Client: This site on a bacterial glyoxalase mixes greasy side chains with charged and polar ones, spread over helix, strand and loop. How does a nanobody cover the nonpolar parts while satisfying the polar groups beside them?

The target sequence is: MTNRSAPPSSVIPVLRYPDIVAVAAWLKTAFGFRERLRIGGNHRIQMHASGGHLVLHQADIEPSRSVSIMIRTDRIDELFETAVSHGAVALQAPQTHMFGERQCTLQDPFGQVWNFTQTVEDVDPASWGGEAIEL

The starting nanobody is: EVQLVESGGGVVQPGGSLRLSCAASGFAVSSYDNYWYRQAAGIERELIASITSGGITLYVDSVKGRFTISRDNSENTMYLQMNSLRAEDTGLYYCAALVRDKKTKEWYIYWGQGTLVTVSS

Co-folded model of the target and the binder:
Amino acid sequence: MTNRSAPPSSVIPVLRYPDIVAVAAWLKTAFGFRERLRIGGNHRIQMHASGGHLVLHQADIEPSRSVSIMIRTDRIDELFETAVSHGAVALQAPQTHMFGERQCTLQDPFGQVWNFTQTVEDVDPASWGGEAIEL
Amino acid sequence: EVQLVESGGGVVQPGGSLRLSCAASGFAVSSYDNYWYRQAAGIERELIASITSGGITLYVDSVKGRFTISRDNSENTMYLQMNSLRAEDTGLYYCAALVRDKKTKEWYIYWGQGTLVTVSS
């Protein structure tokens, strides 16, 4: 059974911010996310995020540093350049790692940390010190 | 050959002021995003202020209203004006810049060596 009012993803991050209308606008221009559904104008906003979904929840609370959101993209360099041009802080610039991922870390102007990753090679975990448990 | 060199650190009493400088070479400060970080003993380096190439500034709450990031393009130098200093502002202060290498087209974060600020009562 489906509910058009709910995001269909199995895991849906709920991110709390003081001004979710401003955040939604920024995520659209900087990360290319799109609004899905607004509830109460500025109470909750559902977002399409790179094929997944997330919810912005209006709250008088700053984003936590204990949680970051990892987003897959097939255009990490373009995304990085666009995001920093709109005020994202580059905590780590795009780098290709020995485990076959090109990654960057950005902080949005509201304090939330985002990780972006692009697969550039299929790499055996054993070759870089990974321990496969149940792939 | 990108280099960043901080100066202006020192010892100051609570309520005092300092201006940190970050002289840049190998790139124009106006063309890229610039940052100030600080690191207290035993703690990870934290971003405290940033300025985009377009002049948009951002500050963490703990320094808002007390610190001002700026640039002097003619001297290719970044500044951090620190007012109303507190004991908890003690630490190593680093300037940083996000710069694109024109040959490889890769982005890099370049760091200065750090300048020590001590706020003691």

Consultant: Every structure and binding change here is a computational prediction, not a measurement. Numbering runs sequentially along each chain, without an antibody scheme.

At the start, the binder's CDR3 loop sets Leu98 and Trp107 against the target helix carrying Phe80, with salt bridges nearby. Binder Tyr35 and Leu47 meet target Val89 on a strand.

Client: Would Y35V+R100Y help or hurt the interaction with the target?

Consultant: Hurt, and badly, the prediction says. In the binder's CDR1, Tyr35 rests on target Val89 and hydrogen-bonds to the backbone of target Ala90, while Arg100 in CDR3 pairs with target Glu81. Valine lacks the hydroxyl and tyrosine lacks the charge, so either loss could matter. The variant has no reliable placement, and the start remains the current lead.

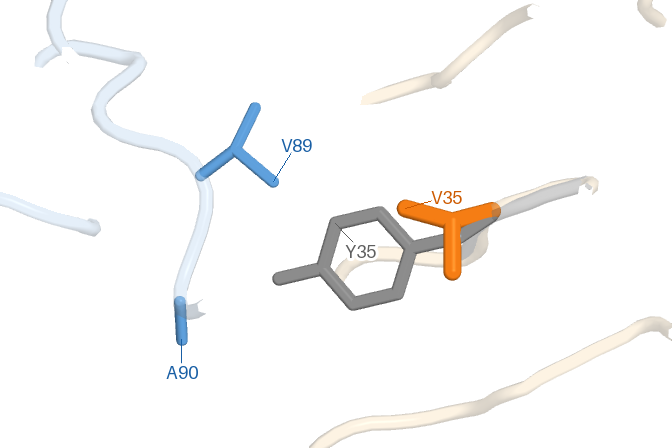
Y35V laid onto the earlier pose near target Val89 and Ala90, with the old side chain gray, the new one orange and target residues blue. These views use one predicted model apiece and draw its polar contacts as dashes; the discussion ignores those that don't recur across predictions.

Client: Would you expect L58M+L98W to help this binder engage the target?

Consultant: No, it should greatly hinder engagement. Binder Leu98 nestles against target Phe80, Val84 and Ala90, and Leu58 in CDR2 lies on target Pro109. Tryptophan may be too bulky for the first patch, but with no trustworthy pose I can't separate its effect from methionine's.

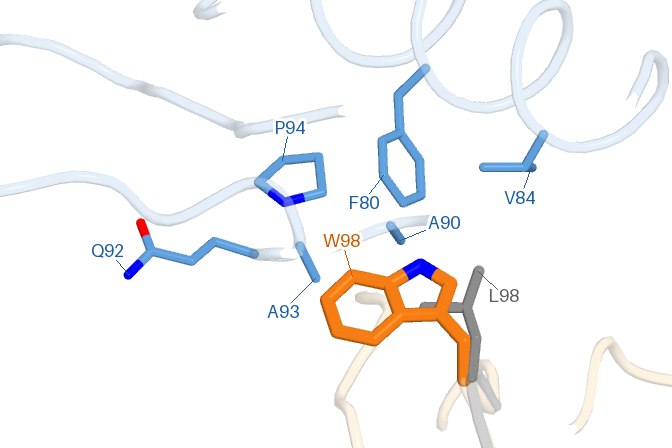
L98W overlaid on the earlier pose, beside target Phe80, Val84 and Ala90.

Client: How would you rate D33A+T52V+L98F+Y108A: helps, hurts or neutral?

Consultant: It hurts, by a wide predicted margin. Binder Asp33 only grazes target Val84 and Ala88, and binder Thr52 and Tyr108 just brush target Gly87 and Ala93, respectively. Binder Leu98 is the firmly packed one, which makes its replacement by a rigid ring a suspect, though the variant's own contacts are uncertain.

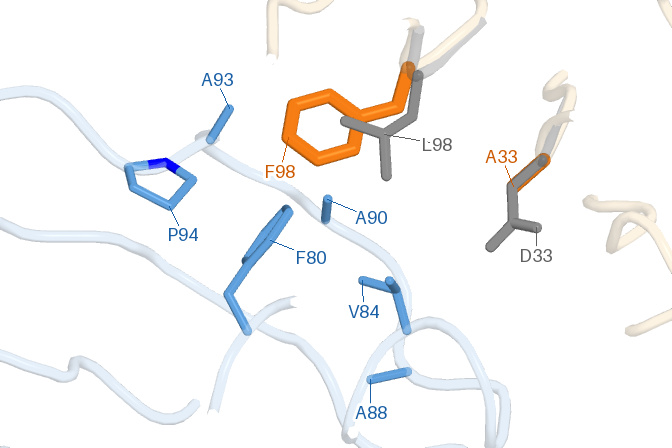
L98F and D33A overlaid on the earlier pose, near target Phe80, Val84 and Ala88.

Client: Is the Y35T+S50W variant a weaker or stronger partner?

Consultant: Much weaker, as modelled, with no settled position on the target. Threonine keeps a hydroxyl but is probably too short to reach the target's Ala90 backbone as binder Tyr35 does. Ser50 in CDR2 only skims target Val89, and tryptophan there may crowd the strand.

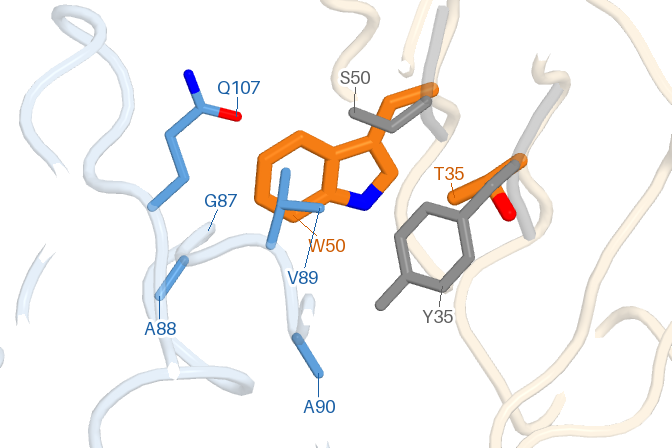
S50W and Y35T overlaid on the earlier pose, near target Gly87, Val89 and Ala90.

Client: Is S50V+W107R a stronger binder?

Consultant: No, it is predicted to be far weaker. Binder Trp107 lies against target Phe80 and Glu81 and hydrogen-bonds to that glutamate. Arginine could in principle pair with the acid, but no convincing complex emerges. Losing the broad ring may be the cause, though the binder's new valine near target Val89 could contribute.

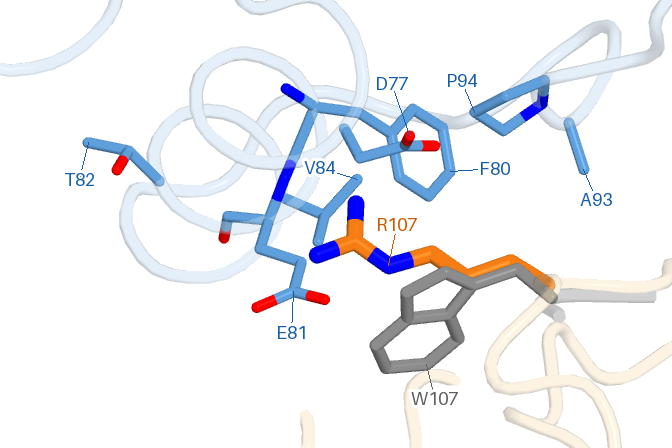
W107R overlaid on the earlier pose, near target Phe80, Glu81 and Pro94.

Client: What happens to affinity with Y35I+L98V?

Consultant: Predicted affinity falls steeply. Isoleucine cannot make binder Tyr35's hydrogen bond to the target strand, and valine has less reach than binder Leu98 toward target Phe80, Val84 and Ala90. Staying hydrophobic is apparently not enough.

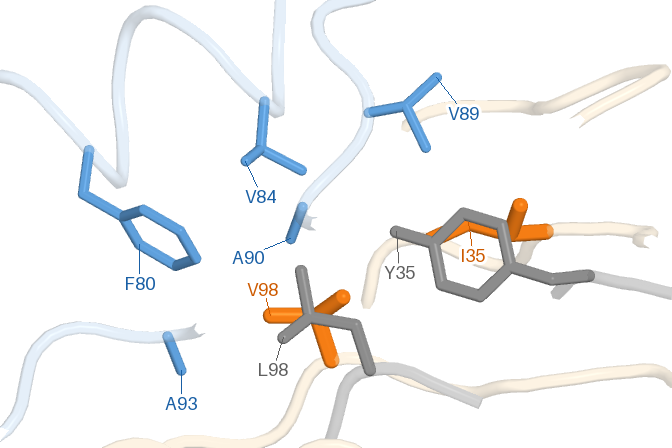
L98V and Y35I with target Phe80, Val84, Val89 and Ala90.

Client: Would D33W+L58W help or hurt?

Consultant: Hurt, severely, according to the prediction. Binder Asp33 sits at the edge of target Val84 and Ala88, and binder Leu58 covers target Pro109. Tryptophans offer more surface to bury, but one or both may not fit. There is no dependable pose to tell us which.

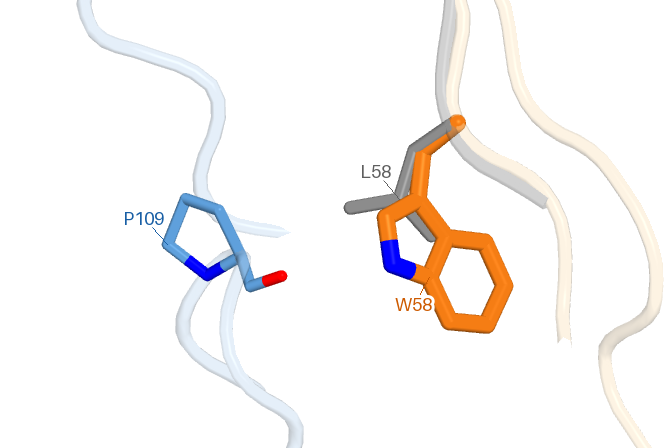
L58W overlaid on the earlier pose, beside target Pro109.

Client: Would you expect E106D+Y108V to help engagement?

Consultant: No, engagement is expected to suffer greatly. Glu106 in the binder's CDR3 forms a salt bridge with target Arg102. Aspartate keeps the charge but is a carbon shorter and may not span the gap. Binder Tyr108 hardly reaches target Ala93, yet it could support the loop's shape, so neither edit is cleared.

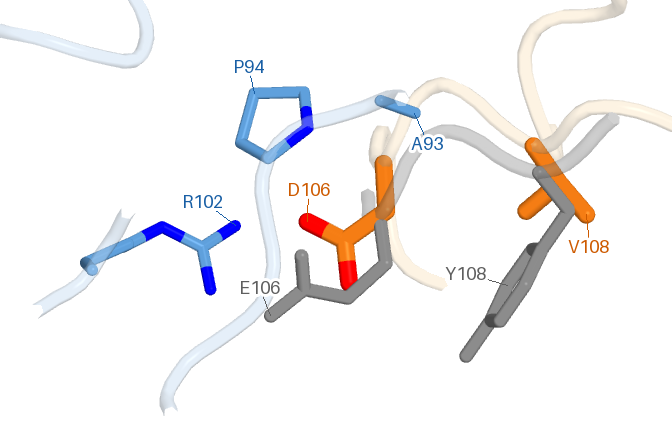
E106D and Y108V with target Ala93, Pro94 and Arg102.

Client: Rate R100M+I109M: helps, hurts or neutral?

Consultant: Hurts, with a large computed drop. Methionine cannot replace binder Arg100's salt bridge to target Glu81. Binder Ile109, which leans on target Gln92, also trades a branched side chain for a more flexible one. The variant can't be placed reliably, and the start is still the current lead.

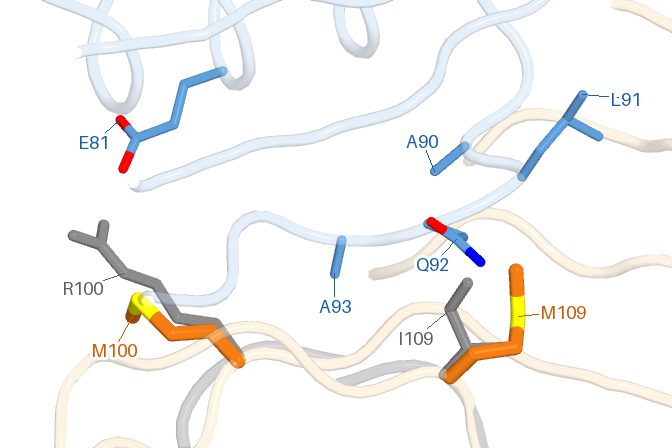
I109M and R100M overlaid on the earlier pose, near target Glu81 and Gln92.

Client: Is I56L+L58F a weaker or stronger partner?

Consultant: Stronger, it appears from the model. In the binder's CDR2, Phe58 keeps leucine's contact with target Pro109 and extends to His86 and Gly87. A flat ring plausibly suits this spot where helix gives way to loop. Binder Leu56 brushes target Ser85, where isoleucine had no steady contact, so the credit may be shared.

Elsewhere, binder Asp33 settles against target Val84, and binder Trp107 gains contact with target Pro94 but loses its hydrogen bond to target Glu81. This variant becomes the current lead.

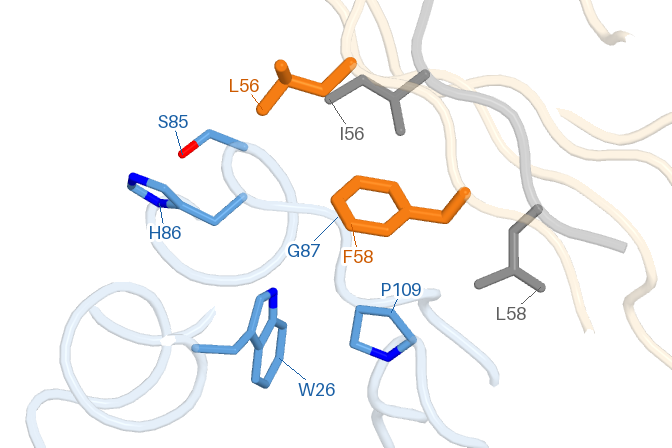
L58F and I56L with target Ser85, His86, Gly87 and Pro109.

Client: Does adding S31D+R100K make a stronger binder?

Consultant: Yes, stronger by prediction. Binder Lys100 keeps the salt bridge that arginine made with target Glu81, and binder position 31 in CDR1 has no steady contact before or after. The contacts don't explain the gain. Both edits join the current lead.

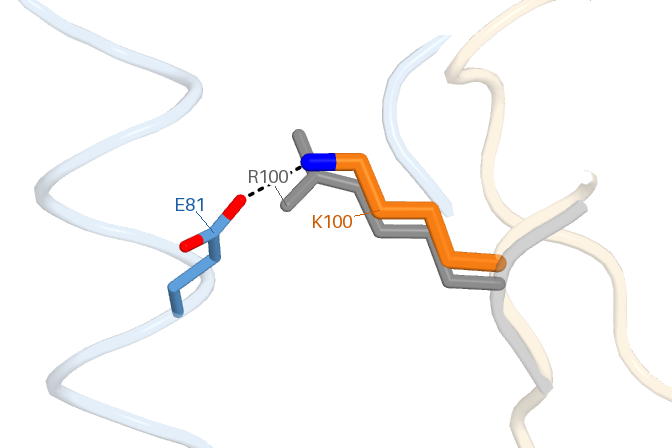
R100K with target Glu81.

Client: What happens to affinity with K100R+W107F?

Consultant: Computed affinity falls sharply. Binder Trp107 spans target Phe80, Glu81 and Pro94, and phenylalanine offers a smaller ring. Arginine at binder position 100 pairs with target Glu81 in earlier designs, so I suspect the lost tryptophan more, although the reversal may cost something too.

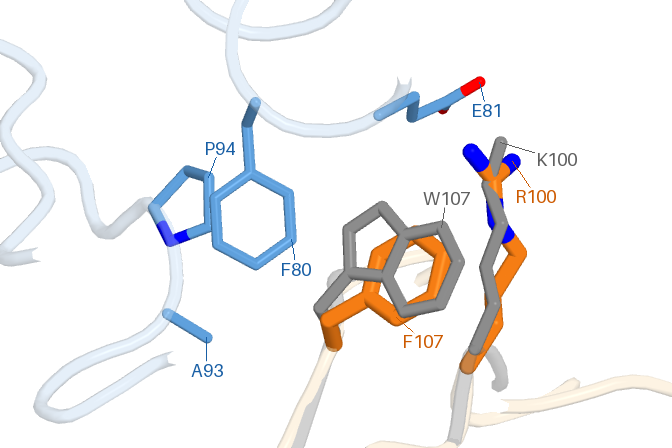
W107F and K100R overlaid on the earlier pose, near target Phe80, Glu81 and Pro94.

Client: Would K100N+I109M help or hurt?

Consultant: It is predicted to hurt a great deal. Short, neutral asparagine cannot form binder Lys100's salt bridge with target Glu81, and methionine may disturb binder Ile109's fit against target Ala90 and Gln92. Both rounds containing I109M also remove that positive charge, so its own effect is unknown.

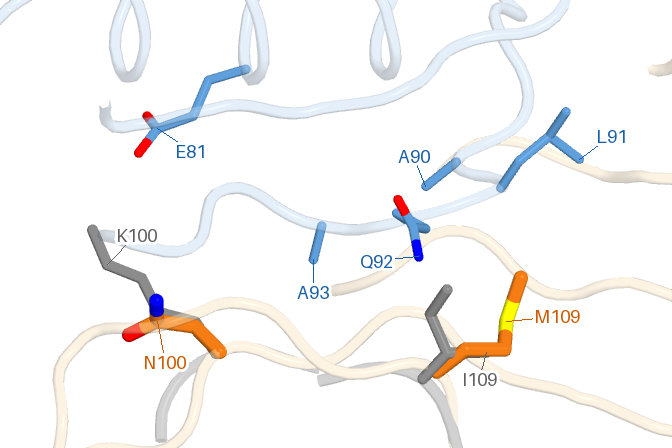
I109M and K100N overlaid on the earlier pose, near target Glu81, Ala90 and Gln92.

Client: Would you expect F58L+L98F to help engagement?

Consultant: No, modelled engagement is far poorer. F58L removes the binder ring that reaches target His86 and Gly87, while L98F puts a ring where leucine fits target Phe80, Val84 and Ala90. The starting binder holds a pose with Leu58 and this variant has no clear one, which points toward L98F.

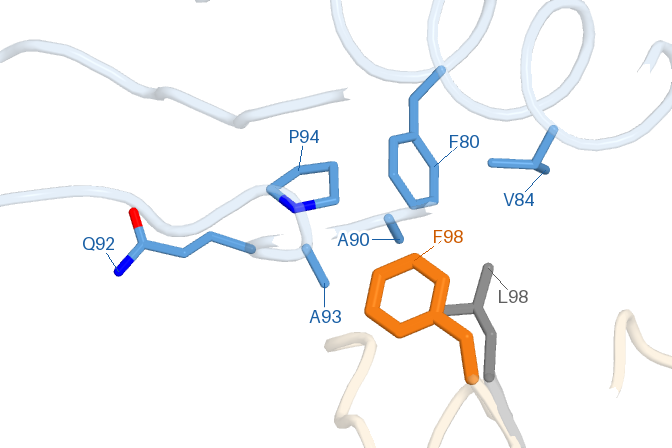
L98F overlaid on the earlier pose, beside target Phe80, Val84 and Ala90.

Client: How do you rate A28T+D33A+K103R+T104D?

Consultant: It helps, the prediction says. Binder positions 28, 103 and 104 make no steady target contact before or after, and binder Ala33 touches target Val84 more lightly than aspartate did. Removing a charge beside a greasy side chain might help, as might changes in loop shape, but the contacts don't settle it. Evidently D33A, also in the third round, is tolerable in this setting. All four edits pass into the current lead.

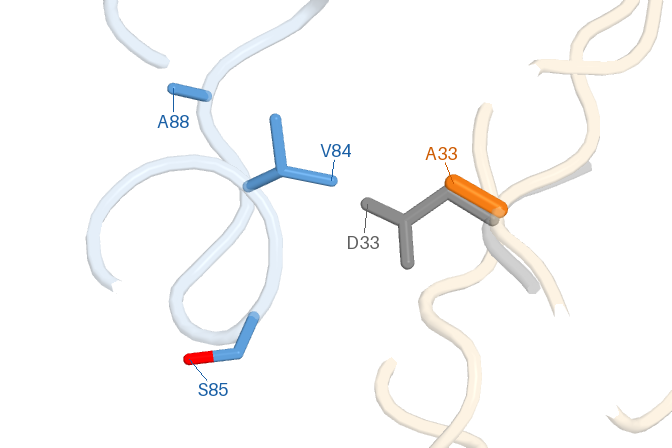
D33A with target Val84, Ser85 and Ala88.

Client: Is A33E+L98I a weaker or stronger partner?

Consultant: Far weaker, as computed, with no reliable pose. Glutamate puts a longer acid where binder Ala33 grazes target Val84. Isoleucine matches binder Leu98 in size but branches nearer the backbone, which may spoil the fit against target Phe80, Val84 and Ala90. Neither edit is kept.

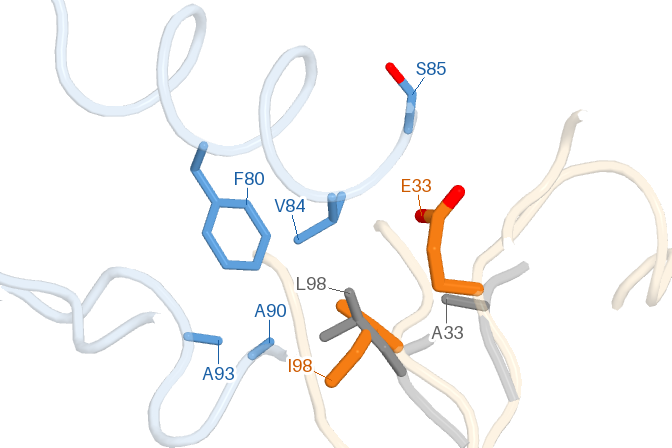
L98I and A33E with target Phe80, Val84, Ser85 and Ala90.

Client: Which design comes out best overall?

Consultant: The one carrying A28T+S31D+D33A+I56L+L58F+R100K+K103R+T104D. It is predicted to bind far better than the start, and its interface is modelled with confidence.

Its sequence is: EVQLVESGGGVVQPGGSLRLSCAASGFTVSDYANYWYRQAAGIERELIASITSGGLTFYVDSVKGRFTISRDNSENTMYLQMNSLRAEDTGLYYCAALVKDKRDKEWYIYWGQGTLVTVSS

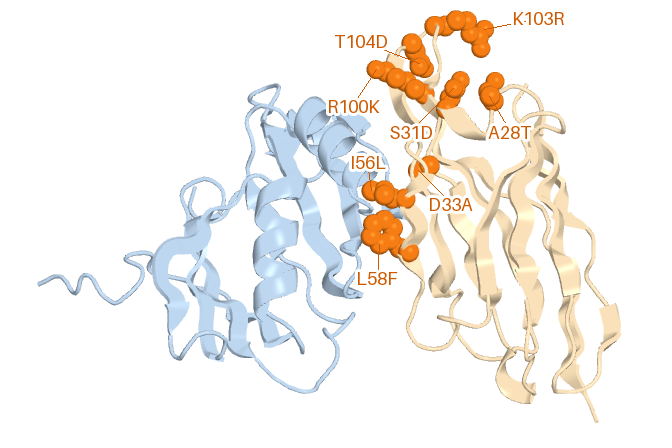
The whole final complex, with the target pale blue, the binder pale orange and side chains that differ from the start as orange spheres.

Client: So what does this target want from a binder?

Consultant: The predictions favor closely fitted packing flanked by charge pairs. Binder Leu98 sits against target Phe80, Val84 and Ala90. Binder Trp107 covers target Phe80 and Glu81, with its hydrogen bond to the glutamate present again in the final design. Along the target strand, binder Tyr35 and Leu47 cover Val89, the tyrosine bonds to the Ala90 backbone, and binder Ile109 lies along Ala90, Leu91 and Gln92.

In CDR2, they favor a medium-sized ring, binder Phe58, over target His86, Gly87 and Pro109, with binder Thr52 against target Ser85. For charges, they favor binder Lys100 opposite target Glu81 and binder Glu106 opposite target Arg102. Binder Asp61 remains near the like-charged target Glu62, a possible repulsion that no round tests.

They disfavor variants that reshape binder Leu98, replace Tyr35 or Trp107, neutralize position 100, shorten Glu106, or put tryptophan at 33, 50 or 58. Each of those edits comes with others, so these warnings are inferences from combinations. The predicted gains all keep the central packing residues and both salt bridges while changing the positions around them.